# Matching Strand Edges, Greasy Patches and Positive Charge on MazF

The target is the mRNA interferase MazF from Sphingomonadales, possibly one domain of it. MazF is a toxin that cuts messenger RNA. This site poses a mixed chemical problem: exposed strand edges offer backbone hydrogen bonds, tryptophan and leucine side chains form greasy patches, and many arginines and lysines add positive charge. A binder must satisfy all three at once.

Nothing here was measured in a laboratory: the structures and the effects on binding all come from computer models.

Target sequence: MPFPFVERPRLRPRPVLLVTDALPGTDDVAWALMITTAENAGWPDDVSLIERHREFGLPVPCVIRTAKIATVQVSDVPHIGRLSDDLLDAVRVKLQRLLSL

Starting binder, 82 residues: SVDDLWDEIVKAGDLNIVLMSENKEIMVVLSPSASQKLTKEEKEEIFRLAVALLKNDFKPSKKILEVDIYDDDDDDDDDDDD

In the starting model, binder W6, L15, I17 and L54 lay against target W31. Binder strand residues 64–69 paired with target strands, and an acidic tail followed them. Each step below changed the template, meaning the best design so far.

## K11A/F58Y

Binder K11, in the first helix, packed on target T26. Binder F58, in a loop, covered target R92, L95, Q96, L99 and L101. The changes cut K11 back to a methyl group and gave the ring at 58 a hydroxyl.

The variant was expected to be a far weaker binder, so the template stayed as it was. The model gave no reliable placement, so new contacts could not be read. A polar hydroxyl in a largely greasy pocket may have been unwelcome, but K11A changed too.

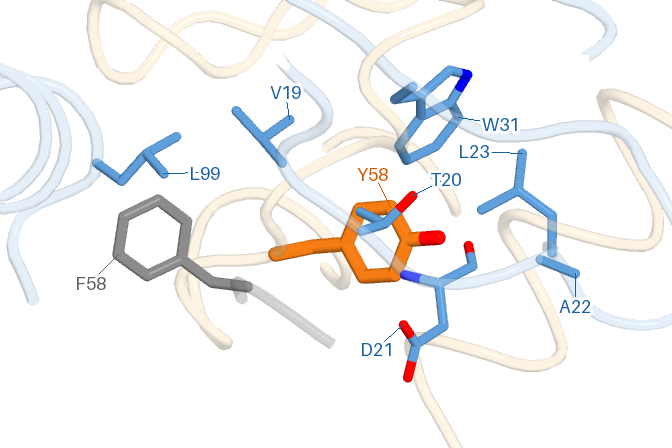
F58Y, with the old side chain gray, the new one orange and target residues including V19, W31 and L99 blue, laid onto the earlier design's pose. These views use one predicted model apiece and draw its polar contacts as dashes; the description keeps to bonds found in a majority of the models.

## V18S/I64L

Binder V18, on the first strand, only grazed target A67 and K68. Binder I64, on the third strand, packed on target I35, F56, I80 and G81 and paired with I80 and G81 through its backbone.

This pair was expected to be a weaker binder, and the template was kept. S18 still grazed A67, while L64 kept its pairing and even reached target L17, L58 and L83. Binder D68 lost its contact with target L11. These contacts do not clearly explain the drop.

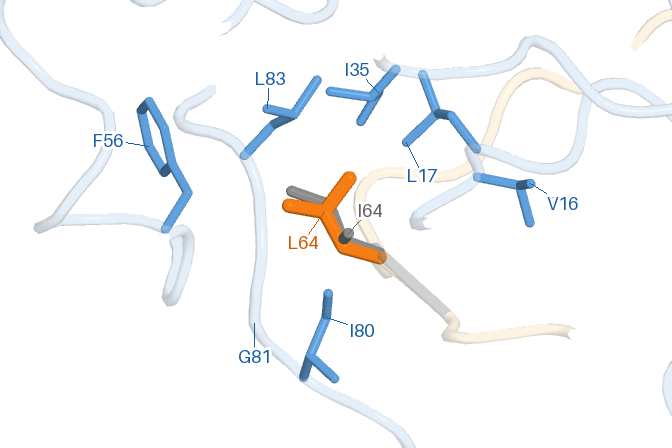
I64L beside target I35, F56, I80 and G81.

## V18M/K63T/D73F

Binder V18 was again the lightly placed strand residue. K63, starting the third strand, packed on target H79, and D73, in the acidic tail, had no steady target contact.

With all three changes, the design was expected to be a stronger binder and became the new template. M18 packed on target W43 and K68, and T63 stayed on H79. F73 settled on target M34, K68, I69 and A70, with its backbone hydrogen-bonded to K68. The added nonpolar surface of F73 and M18 probably helped, though their shares cannot be separated.

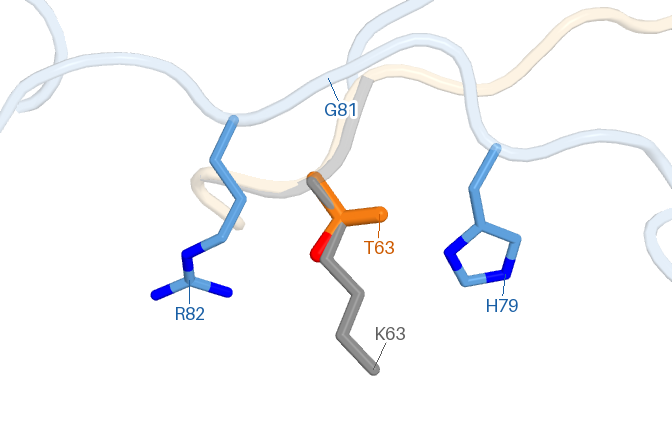
K63T near target H79, G81 and R82.

## A50N/D75P

Binder A50, in the third helix, packed on target W31. Binder D75, in the tail, formed salt bridges with target R65 and K68 and also touched T36.

A far weaker binder was expected, so neither change was carried forward. N50 still met W31, but P75 only brushed K68, and binder K11, L15 and S21 each lost a packing contact. The likeliest cost was the negative charge at 75, which proline cannot replace.

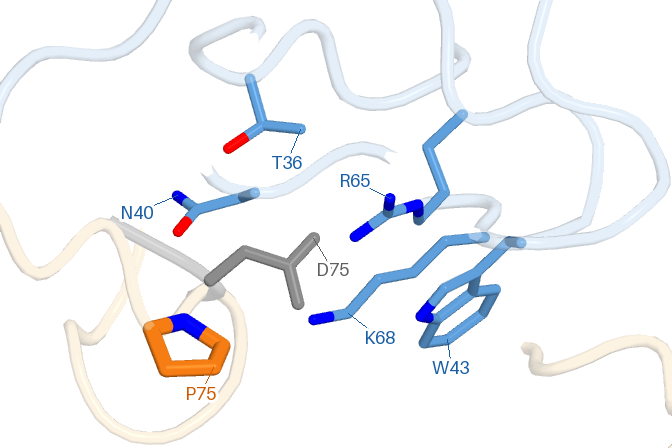
D75P near target T36, R65 and K68.

## K55Y/F58N

Binder K55, in the third helix, packed on target L101, and its side chain hydrogen-bonded to the backbone of L99. F58 still covered target R92, L95, Q96, L99 and L101.

The prediction was again of a far weaker binder, and the template did not change. Y55 kept L101 but lost the hydrogen bond, while N58 kept only L99. Binder K59 also lost its salt bridge with target D21. A polar amide at 58 probably suited the leucine-rich surface poorly, though K55Y may have contributed.

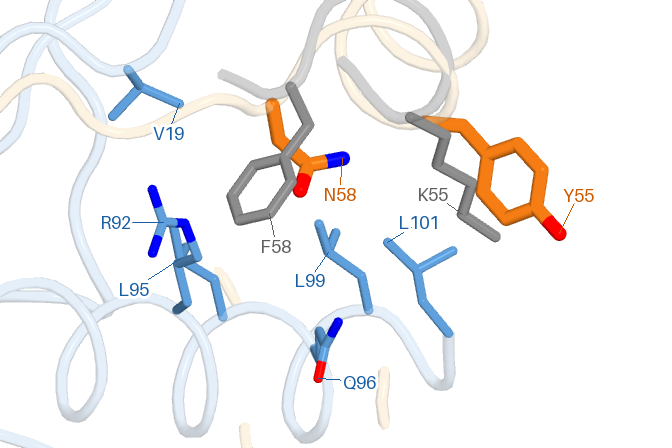
F58N and K55Y near target L95, L99 and L101.

## S21N/S61D/D68P

Binder S21, in a loop, packed on target P44 and hydrogen-bonded to D45. S61, in another loop, packed on and backbone-paired with target L18. D68, on the third strand, packed on target L11.

Together these changes were expected to make a weaker binder, so they were dropped. N21 kept D45 but traded P44 for target L98. D61 kept its backbone bond without the packing, and P68 still touched L11. Proline generally sits awkwardly in a strand, which may have contributed.

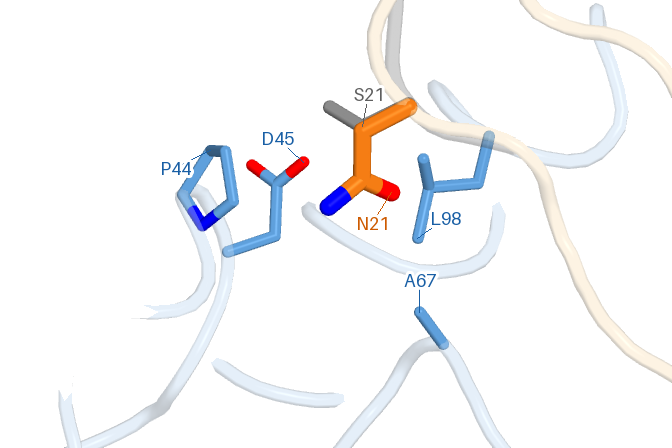
S21N near target P44, D45 and L98.

## L53M/I69Q/Y70F

Binder L53, in the third helix, packed on target P24 and W31. On the third strand, I69 paired with target R12 and packed on R14 and M34, while Y70 packed on P9 and L11.

This version was expected to be a weaker binder and was set aside. M53 only grazed its old partners, Q69 kept its listed contacts, and F70 lost P9. Binder K11 also lost contact with target G25 and T26. Placing a polar amide at 69, beside nonpolar M34, is one plausible cost.

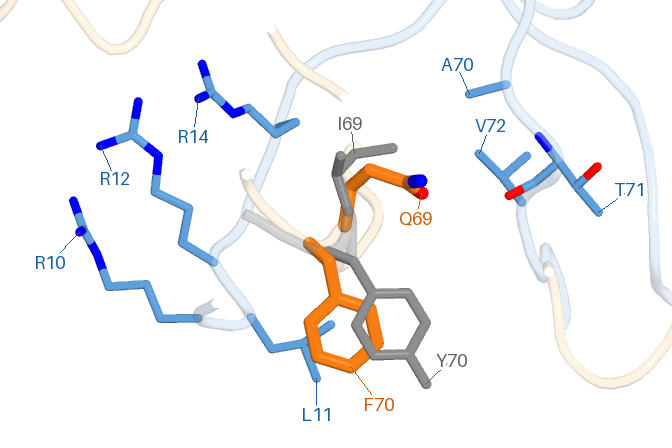
I69Q and Y70F near target L11, R12 and R14.

## W6H/D77T

Binder W6, in the first helix, packed on target W31. Binder D77, in the tail, brushed target R14.

The model expected a weaker binder, and the template stood. The whole pose shifted: H6 packed on target W43 instead, its backbone pairing with A67 and I69, while T77 had no steady contact. Histidine is smaller and more polar than tryptophan, so it probably replaced the lost greasy surface poorly.

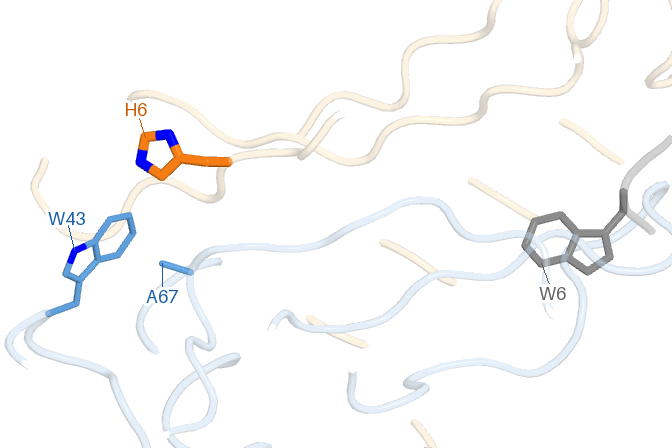
W6H near target W43 and A67, with the old binder laid onto the new pose.

## E66L/D68E/D71P

Binder E66, on the third strand, packed on target P13, P78 and I80 and paired with P78. Its neighbor D68 packed on target L11. D71, just beyond the strand, paired with target R10 and formed a salt bridge with R12.

A far weaker binder was expected, and the earlier template remained. The binder took up a different pose in which none of the three new residues held a steady target contact. Losing the negative charge at 71 may have mattered, but the three changes cannot be told apart.

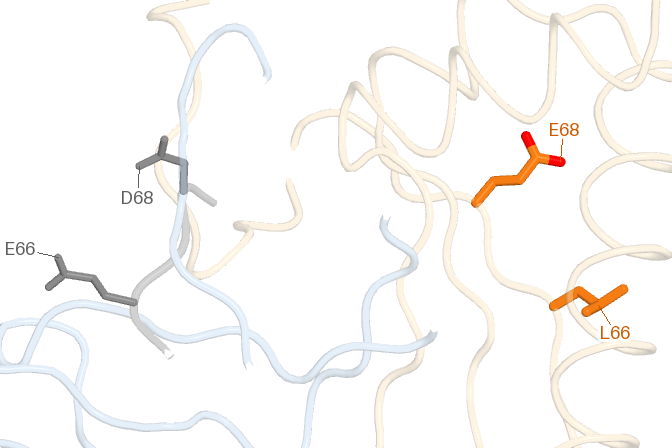
E66L and D68E, with the old binder laid onto the new pose and no target residue close enough to show.

## L15V/I64Y

Binder L15, on the first strand, packed on target W31, and its backbone hydrogen-bonded to T71. Binder I64 packed on target P15, I35, I80 and G81 and paired with the last two.

The pair was expected to be a far weaker binder and went no further. No trustworthy placement emerged, so its contacts remain unknown. Tyrosine is bulkier and more polar than isoleucine, and may not have fitted at 64.

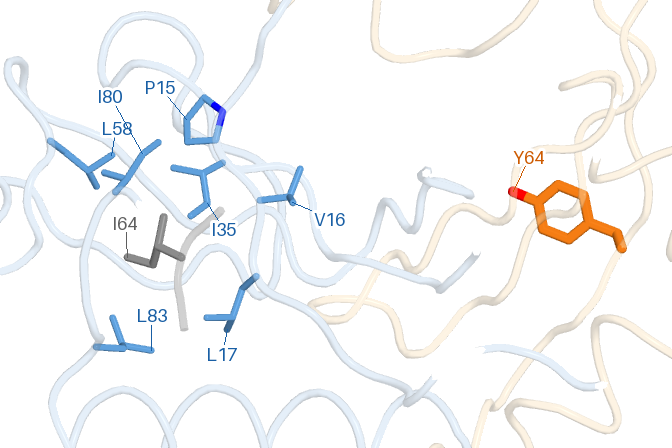
I64Y near target P15, I35 and I80, laid onto the earlier design's pose.

## E66R/D71E

Binder E66 again lay on target P13, P78 and I80, and D71 again paired with R10 and bridged to R12. These changes reversed the charge at 66 but preserved it at 71.

The result was expected to be a stronger binder and became the template. R66 kept every contact of E66, and E71 kept the pairing and salt bridge. Binder S21 gained a hydrogen bond to target R97, but V10, L15 and A50 each lost packing. The contacts show what was tolerated, not clearly why the prediction improved.

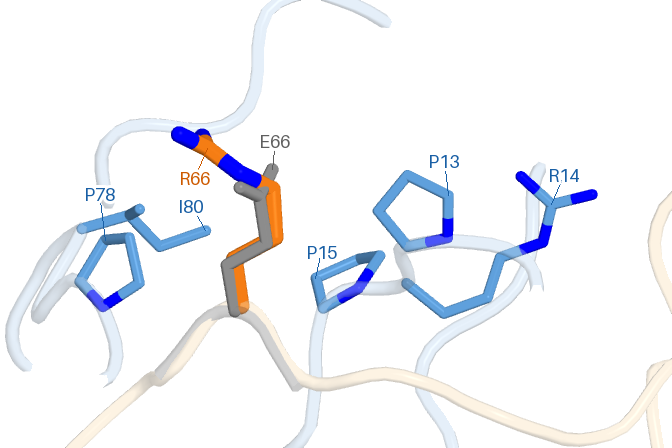
E66R near target P13, P78 and I80.

## K11I/L19I/I69N

Binder K11 packed on target T26. L19, on the first strand, paired with target A67 and packed on A67, I69, L98 and L99. I69 paired with target R12 and packed on R14 and M34.

This trio was expected to be a far weaker binder, leaving the template in place. I11 only grazed G25 and T26, and I19 lost its packing on A67 and I69. N69 lost all its former contacts, merely brushing target Q73. Asparagine's polar side chain was probably a poor match for this position.

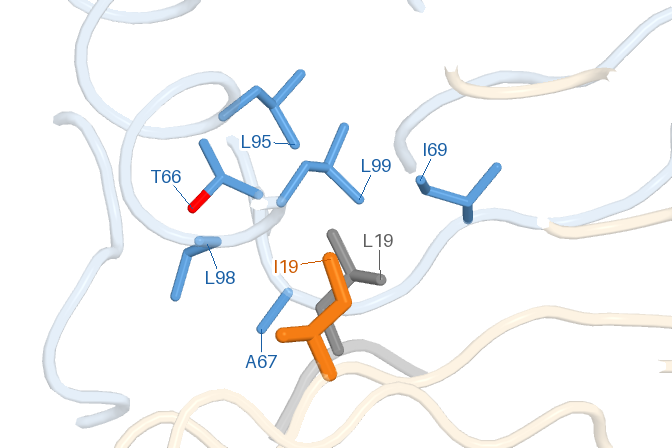
L19I near target A67, I69, L98 and L99.

## D7K/D57Y/F58A

Binder D7, in the first helix, packed on target G25. D57, ending the third helix, grazed T20. F58 now packed on target V19, I69, L95 and L99.

The combination was expected to be a stronger binder and replaced the template. K7 kept G25, while Y57 and A58 made only light contacts. Nearby, binder P60 gained target L88 and V91, and L54 gained I69, though K59 lost its salt bridge with D21. Small, nonpolar alanine may have let these neighbors settle closer, but no single change can be credited.

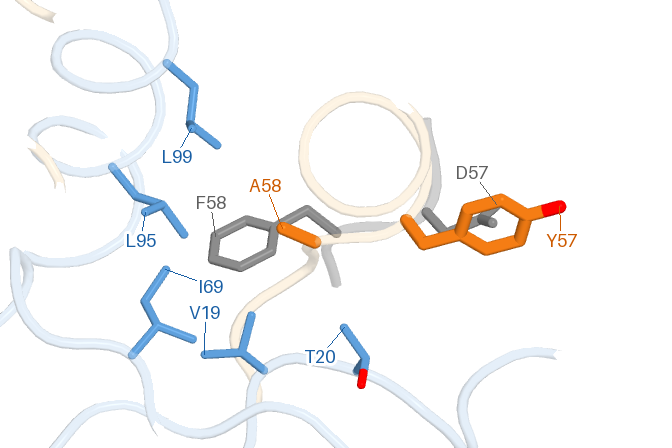
F58A and D57Y near target V19, T20, L95 and L99.

## S33A/E42Q/L53M

Binder S33 and E42, in the second and third helices, had no steady target contact. L53 packed on target P24 and W31.

The variant was expected to bind about as well as the template, which was retained. A33 and Q42 remained clear of the target, and M53 kept both contacts, although the W6 side chain lost its hydrogen bond to the backbone of P24. Methionine is also nonpolar and similar in size to leucine, which probably explains the tolerance.

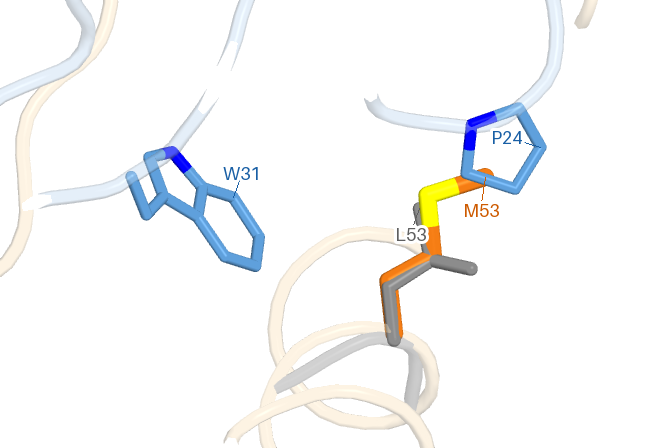
L53M near target P24 and W31.

## E42Q/I69V/D80V

Binder E42 and D80, the latter in the tail, had no steady target contact. I69 paired with target R12 and packed on R14 and M34.

Little change in binding was expected, and the template was kept. V69 preserved all those contacts, and V80 gained packing on target P15, T36, T37 and C62. Valine resembles isoleucine in shape and polarity, so a mild effect at 69 is unsurprising.

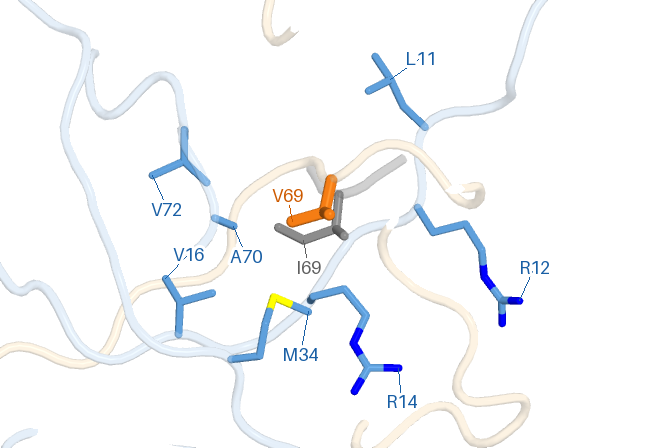
I69V near target R12, R14 and M34.

## V10L/D74A

Binder V10, in the first helix, packed on target V29 and T71. D74, in the tail, packed on target R14 and formed a salt bridge with it.

The two changes were expected to make a far weaker binder, so the template held. L10 moved to target L23 and T26. A74 paired with R12 through its backbone but lost the salt bridge, and binder S21 lost its hydrogen bond to R97. Removing negative charge beside an arginine was a likely cost, though V10L may share it.

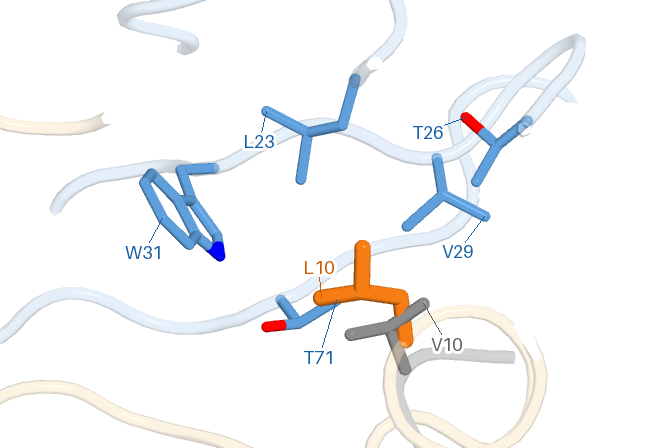
V10L near target L23, T26, V29 and T71.

## D14M/V67A

Binder D14, in a loop, formed a salt bridge with target R8. V67, on the third strand, paired with target R14 and packed on V16, V72 and V77.

This design was expected to be a weaker binder and was not adopted. M14 only grazed target V6, while A67 kept its pairing but lost V77. The lost charge and the lost nonpolar bulk are both plausible causes.

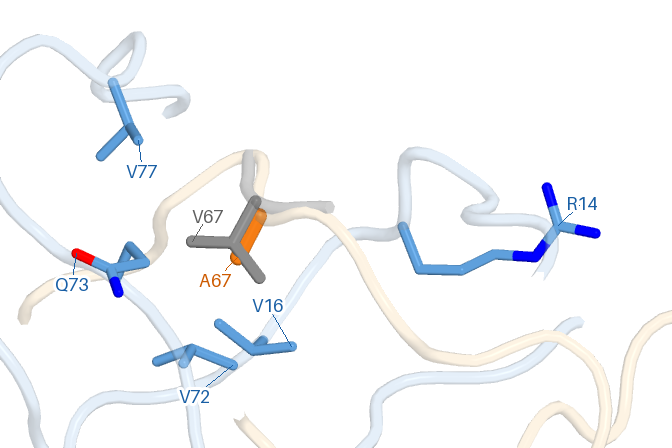
V67A near target R14, V16, V72 and V77.

## The best design

The best design was the template set by D7K/D57Y/F58A, which also carried V18M, K63T, D73F, E66R and D71E. It was expected to be a far stronger binder than the start.

Final binder sequence: SVDDLWKEIVKAGDLNIMLMSENKEIMVVLSPSASQKLTKEEKEEIFRLAVALLKNYAKPSKTILRVDIYEDFDDDDDDDDD

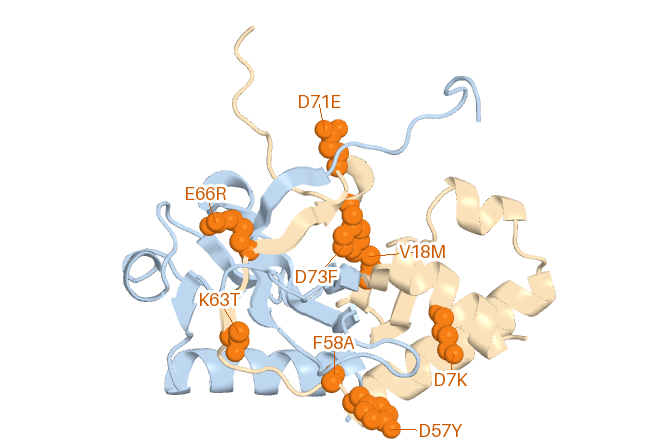
The whole final complex, with the target pale blue, the binder pale orange and side chains changed from the start as orange spheres.

## What this target wants from a binder

The predictions favor a nonpolar core facing target W31, I69, L98 and L99. Binder W6, I17, L19, L53 and L54 supply it. Position 53 accepted methionine in one near-neutral combination, while histidine at 6 came with a weaker prediction.

They also favor a well-paired third strand. Isoleucine fits best so far at 64. Position 69 seems to want a branched, nonpolar side chain: valine was tolerated, but glutamine and asparagine appeared only in weaker designs. At 66, glutamate and arginine made the same contacts.

Around target R8, R12, R14, R65 and K68, the predictions favor acidic residues at binder 14, 71, 74 and 75. Not every tail position needs one: phenylalanine at 73 joined a stronger design, and valine at 80 was tolerated.

At 58, alanine appeared in a stronger design, tyrosine and asparagine in far weaker ones, so small and nonpolar looks safer than polar. It also seems wise to avoid proline at 68, 71 and 75. Most changes were tested together, so these are leads for isolated tests, not settled rules.